The target is the phage XkdN-like tail assembly chaperone (TAC) from Aneurinibacillus.

Target sequence: MAIVNIQDVIAKRKAKVEEKIATVYIPSLEGEIKIKAPSREDLREYDHALVYERTKENDSEVLQKATEKIILRNVVEPNLKDKDLIEALGCKKNPSAVVQEFFEVVEIPQVALFILNLAGRDNAAPVRLVDDLKN

Starting antibody Fv, with heavy (H:) and light (L:) chains each numbered sequentially: VH: QVQLQQSGPRLVRPSQTLSLTCAISGDSITNGFVYWSWIRQSPSRGLEWLGRTFYLDEWKNDYAVSVKSRITVNPDTSRNQFTLQLNSVTPEDTALYYCARKSPYLIAMGKDYWGQGTLVTVSS VL: QSALTQPASVSGSPGQSITISCTGTSSDLEKTLDVTWYQQHPDKAPKVLLYYLFLRPSGVSSRFSGSKSGNTASLTISGLQAEDQADYHCSSNGKKDPLVFGGGTKLTVL

Modelled complex:
């Protein structure tokens, strides 16, 4: 392998693959939603919450809030930030609570896991030392 | 594939220090997304979390309240391993000791990695 | 005193469904989804069976399901099989320690 060329790097970044989107079935709704892979910024905020904001006393609360935020930002259809939906679910004072009202409790972590898998599970080929490739 | 291999003495005298080592393969001890943990198991108390070491800009430790005055968990980055030291042991510290890699991340919480276990007897 | 209370033993016959309970000493389980169930066969380390209350790791049968009512989490095993005979442990975040366990439940398949 050769040392990377900056023009090759620029070309690879410009040859962006279409954003990952998936359809998932939600039993309580008897219907489907569309989700997308989280952005690098969404993943950094998720990681920051789990690494730096968690304490012995708030560990579960931080995980739960981070889980709900990932869903709120990455469900493409329906629009969970729709004003009429938020009002109909009684979440005007706390719009982020729409996730808790829209999904059943058991569905929330499953939806979050699907979203995270779109970004995290199939990450680009791992960085490896050249010697590891020869072996 | 992550594997944890334990080593250390199986018999310790009362008032001495129990020392165990957990060698890591397939991952780095400096993986900042996991906790390197010690857990023990006895018939009378079941599973007990003892403590963990982990890296977040610096090495950090959390210890169970029940043993915090006697426990030290140390990383060894040069050997890719971590150790348990439990001071001033009594027969009540007799247990099956496990090391484990545990993740706080939802995507990885379903997959813990545990060592094979070391039965440590504390007696004269 | 365990931070989480489990029955010491439970039994059932092949094909039946059984439920193992895990009750907190406060309302902590009421507010959290961070409950993990472990299965432990003799002479083996515990293995994650369910995590985050409901999630099954890859390779875990859908016969295992989790639920919660108030301050009690429950593991349900449907279609009981001989290989389900094992010890079962629940865990959650404690008030002062980040990980606390129940006392464990021995499941016997008759």

Every structure and binding outcome here is a computational prediction, not a measurement.

Incorporating H:Gly32 to Ile and H:Leu56 to Val is predicted to boost affinity. In CDR-H1, isoleucine grazes target Val51, where glycine had no stable contact. In CDR-H2, valine keeps target Val51 and adds Tyr52. Better hydrophobic coverage may explain the pair's gain, and this mutant becomes our reference, the design to beat.

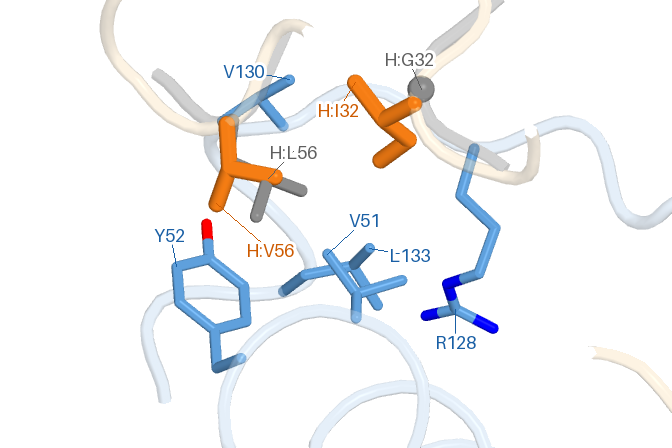
H:Gly32 to Ile and H:Leu56 to Val near target Val51 and Tyr52, with old side chains gray, new ones orange and target residues blue. Only one of the repeated predictions is pictured each time, with dashes for its possible hydrogen bonds; the description keeps to bonds found in a majority of the models.

L:Phe54 to Val with L:Asn93 to Pro, versus the reference: equivalent predicted binding. In CDR-L2, valine keeps target Val106 and trades Val105 for Pro109. In CDR-L3, proline rests against target Ser60 as asparagine did, but L:Asp34 loses its hydrogen bond to that serine. We keep the reference.

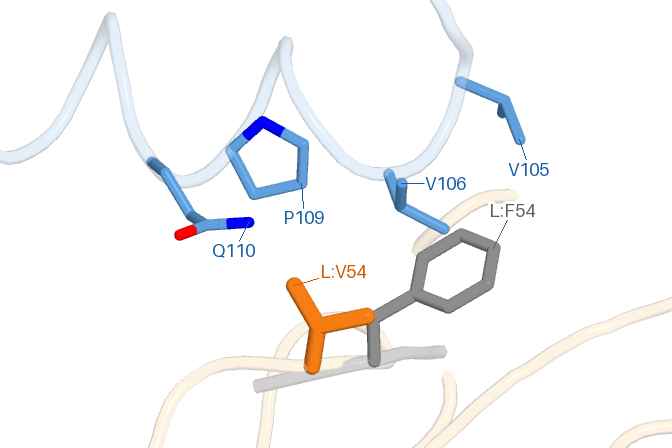
L:Phe54 to Val beside target Val105, Val106 and Pro109.

Consider H:Leu106 to Asn with L:Phe54 to Tyr. Predicted affinity falls far below the reference. The leucine, in CDR-H3, lay against target Pro109 and Leu113, and the phenylalanine against Val105 and Val106. Polar groups may suit these greasy surfaces poorly, but the mutant cannot be placed reliably, so we have no new contacts to inspect.

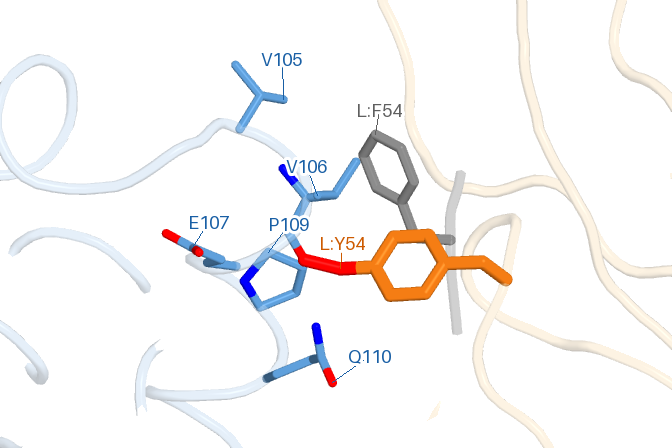
L:Phe54 to Tyr with target Val105, Val106 and Pro109.

Against the reference, L:Phe54 to Val alone is predicted to make a better binder. Again it exchanges target Val105 for Pro109 while holding Val106, suggesting that a compact side chain fits this helix better. The proline at L:93 probably cancelled that benefit earlier. This mutant is the new reference.

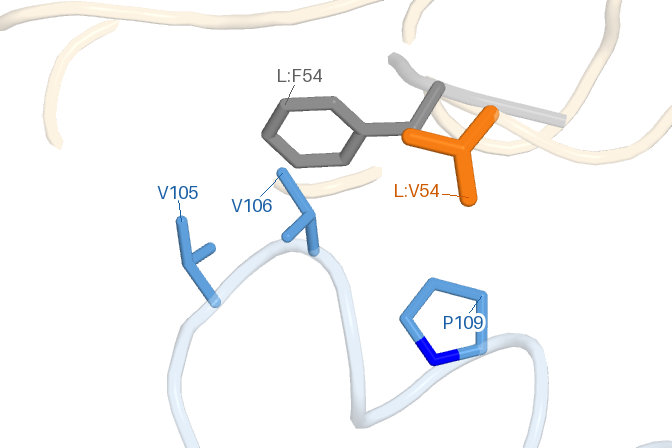
L:Phe54 to Val against target Val105, Val106 and Pro109.

The modeled complex suggests that H:Thr30 to Ile with L:Leu55 to Phe loosens binding. Isoleucine gives up a faint contact with target Asn135, while phenylalanine meets the same Pro109, Gln110 and Leu113 as leucine. Elsewhere, packing against target Thr55 disappears. These contacts do not single out either mutation.

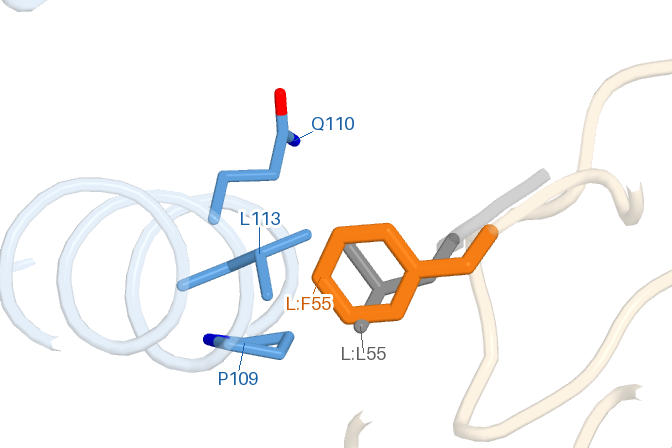
L:Leu55 to Phe beside target Pro109, Gln110 and Leu113.

Here we model H:Pro104 to Gln with L:Leu55 to Thr, and the pair appears to impair binding. Glutamine replaces packing against target Arg54 with a backbone hydrogen bond. Threonine retains target Leu113 but loses Pro109 and Gln110, so it may be too small and polar to cover this patch.

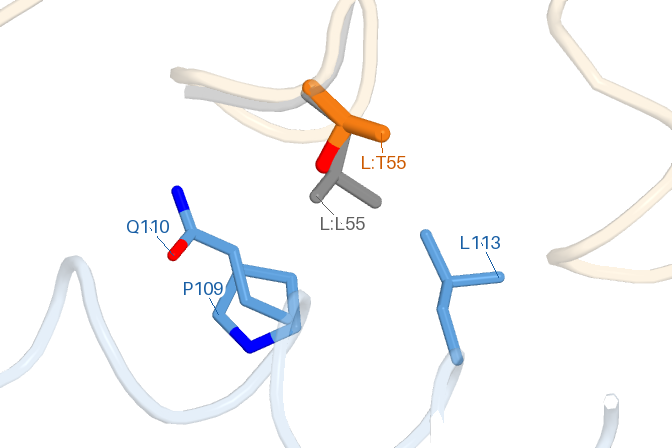
L:Leu55 to Thr beside target Pro109, Gln110 and Leu113.

Incorporating H:Arg52 to His and H:Ile107 to Glu is expected to reduce affinity. Histidine loses arginine's salt bridge to target Asp59. Glutamate gives up target Leu116, though it gains a salt bridge to Arg121 and a hydrogen bond to Tyr46. Apparently the new polar contacts do not repay the losses.

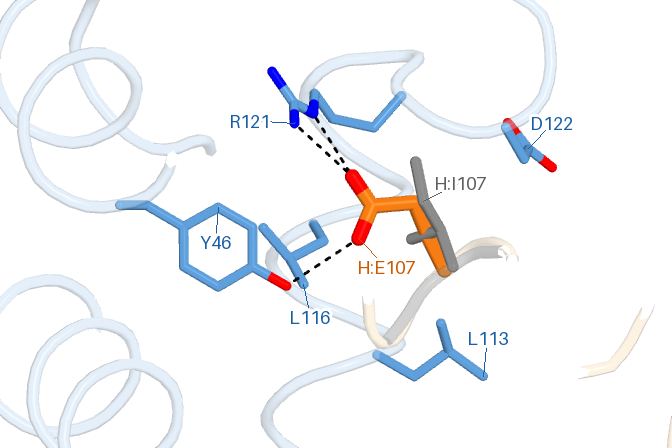
H:Ile107 to Glu among target Tyr46, Leu116 and Arg121.

H:Phe33 to Tyr with L:Leu55 to Trp, versus the reference: far weaker predicted binding. Tyrosine stays on target Val51. Tryptophan keeps target Leu113, leaves Gln110, reaches Ala112 and hydrogen-bonds to the Pro109 backbone. The whole antibody shifts, perhaps to accommodate the added bulk, and H:Ile32 loses its hold on target Val51 and Arg54.

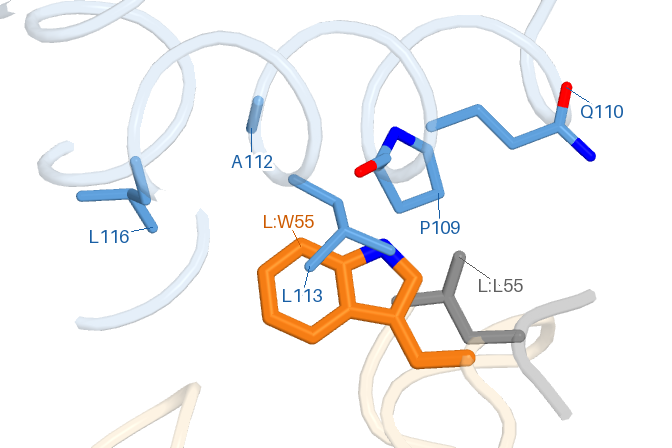
L:Leu55 to Trp near target Pro109, Ala112 and Leu113.

Consider H:Asp57 to Asn with L:Tyr52 to Gln. Relative to the reference, computed affinity is lowered. Either residue at H:57 only brushes the target's Tyr52. The light-chain tyrosine, however, lay against target Leu63 and Pro109, which glutamine hardly reaches. Losing that aromatic packing is the likelier cause.

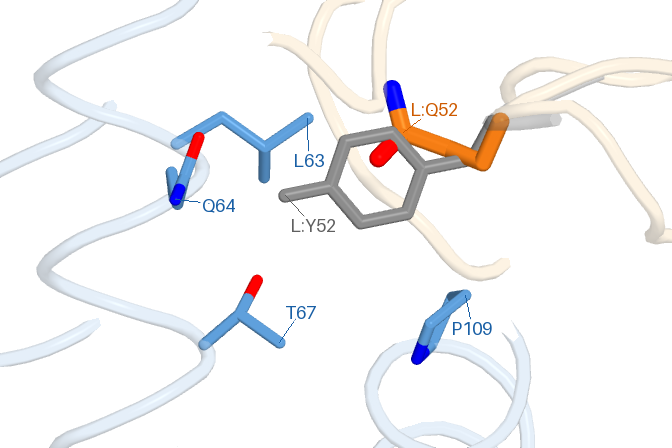
L:Tyr52 to Gln near target Leu63 and Pro109.

Against the reference, H:Val56 to Ile with H:Lys111 to Thr is predicted to leave binding about the same. Isoleucine loses target Thr55 but still covers Val51 and Tyr52, and neither residue at H:111 makes a lasting contact. The hydrophobic fit seems preserved, and the reference stands.

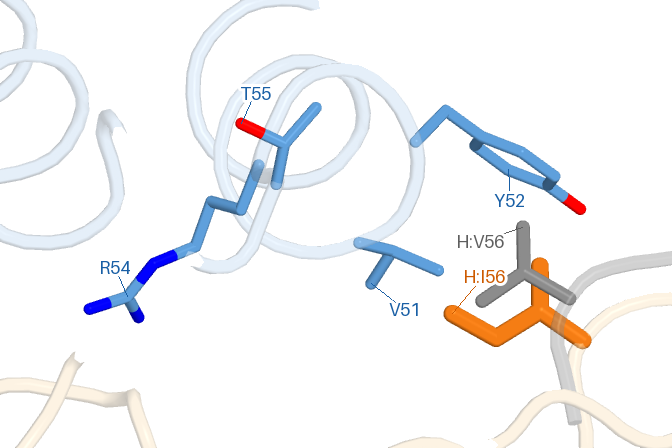
H:Val56 to Ile beside target Val51, Tyr52 and Thr55.

The modeled complex suggests that L:Leu33 to Tyr does not appreciably change binding. This CDR-L1 leucine already touches target Gln64, Val105, Ile108 and Pro109. Tyrosine keeps that packing and adds hydrogen bonds to target Glu68 and Gln100, which may merely replace bonds to water. We keep leucine.

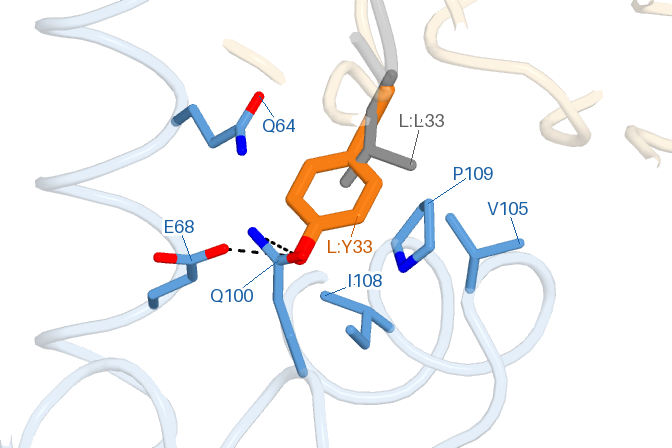
L:Leu33 to Tyr among target Gln64, Glu68, Gln100 and Ile108.

Here we model H:Pro104 to Val with H:Ile107 to Pro, and the pair appears to enhance binding. Valine swaps packing against target Arg54 for a backbone hydrogen bond, although glutamine made that bond in a poorer mutant. The new proline keeps target Leu116 and trades Arg121 for Leu113. Relocating a rigid proline may shape CDR-H3 more favorably. Both mutations enter the reference.

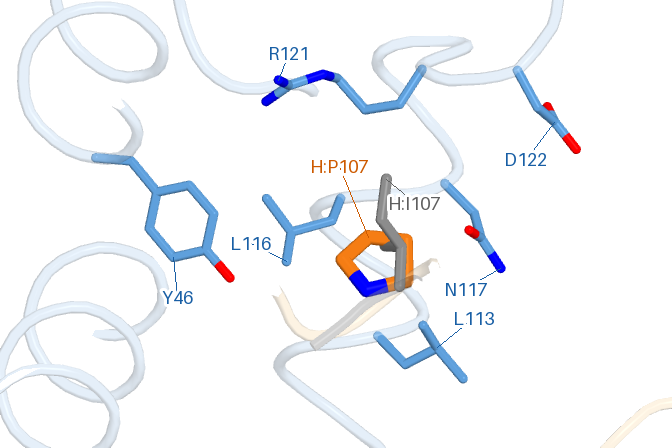
H:Ile107 to Pro near target Leu113, Leu116 and Arg121.

Incorporating H:Tyr105 to Trp is predicted to leave affinity essentially unaltered. Both rings lie against target Tyr46, and tryptophan also reaches Arg121. The extra surface seems to add little, so tyrosine stays.

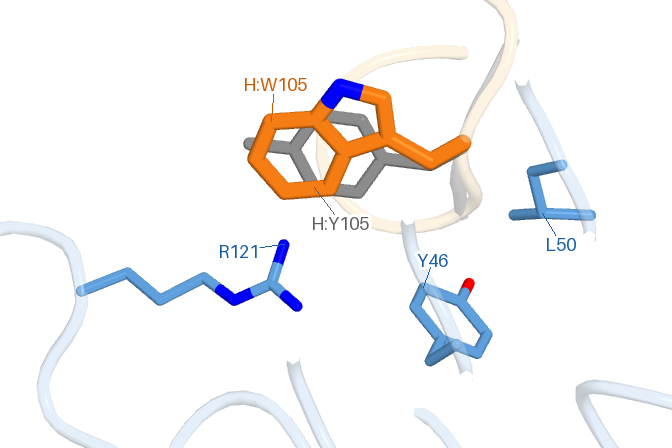
H:Tyr105 to Trp beside target Tyr46, Leu50 and Arg121.

L:Asp34 to Gly, versus the reference: weaker predicted binding. Aspartate sits near the like-charged target Asp59, but it also nestles against Ser60 and hydrogen-bonds to it. Glycine scarcely touches that serine. The lost contact, perhaps with added loop flexibility, seems to outweigh any relief from repulsion.

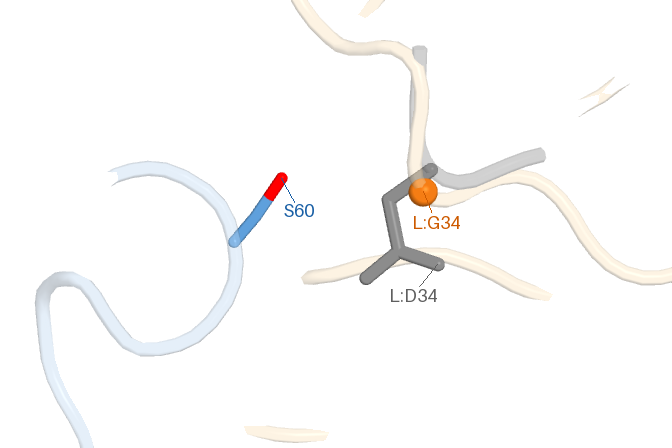
L:Asp34 to Gly beside target Ser60.

The best design therefore carries H:Gly32 to Ile, H:Leu56 to Val, H:Pro104 to Val, H:Ile107 to Pro and L:Phe54 to Val. It is predicted to bind far better than the start, with a confidently modeled interface.

Its sequence: VH: QVQLQQSGPRLVRPSQTLSLTCAISGDSITNIFVYWSWIRQSPSRGLEWLGRTFYVDEWKNDYAVSVKSRITVNPDTSRNQFTLQLNSVTPEDTALYYCARKSVYLPAMGKDYWGQGTLVTVSS VL: QSALTQPASVSGSPGQSITISCTGTSSDLEKTLDVTWYQQHPDKAPKVLLYYLVLRPSGVSSRFSGSKSGNTASLTISGLQAEDQADYHCSSNGKKDPLVFGGGTKLTVL

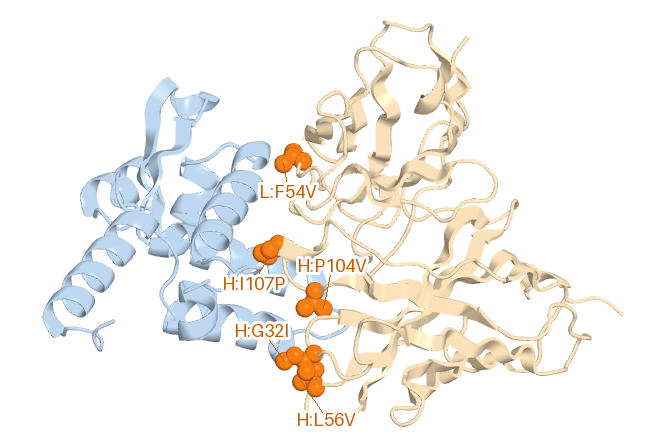
The final complex, with the target pale blue, the antibody pale orange and the mutated side chains as orange spheres.

So what does this target want? The predictions favor well-fitted hydrophobic side chains along its helix from Val105 to Leu116: valine at L:54, leucine at L:55 and H:106, tyrosine at L:52, and proline at H:107 paired with valine at H:104. Around target Val51 and Tyr52, they favor branched residues at H:32 and H:56, while either tested aromatic at H:105 serves target Tyr46. They also favor keeping two polar anchors, H:Arg52 on target Asp59 and L:Asp34 on target Ser60.

The predictions discourage polar replacements on the hydrophobic patches and bulky rings at L:55, though both lessons come from paired mutations. And as L:33 and H:105 show, extra contacts alone need not improve predicted binding.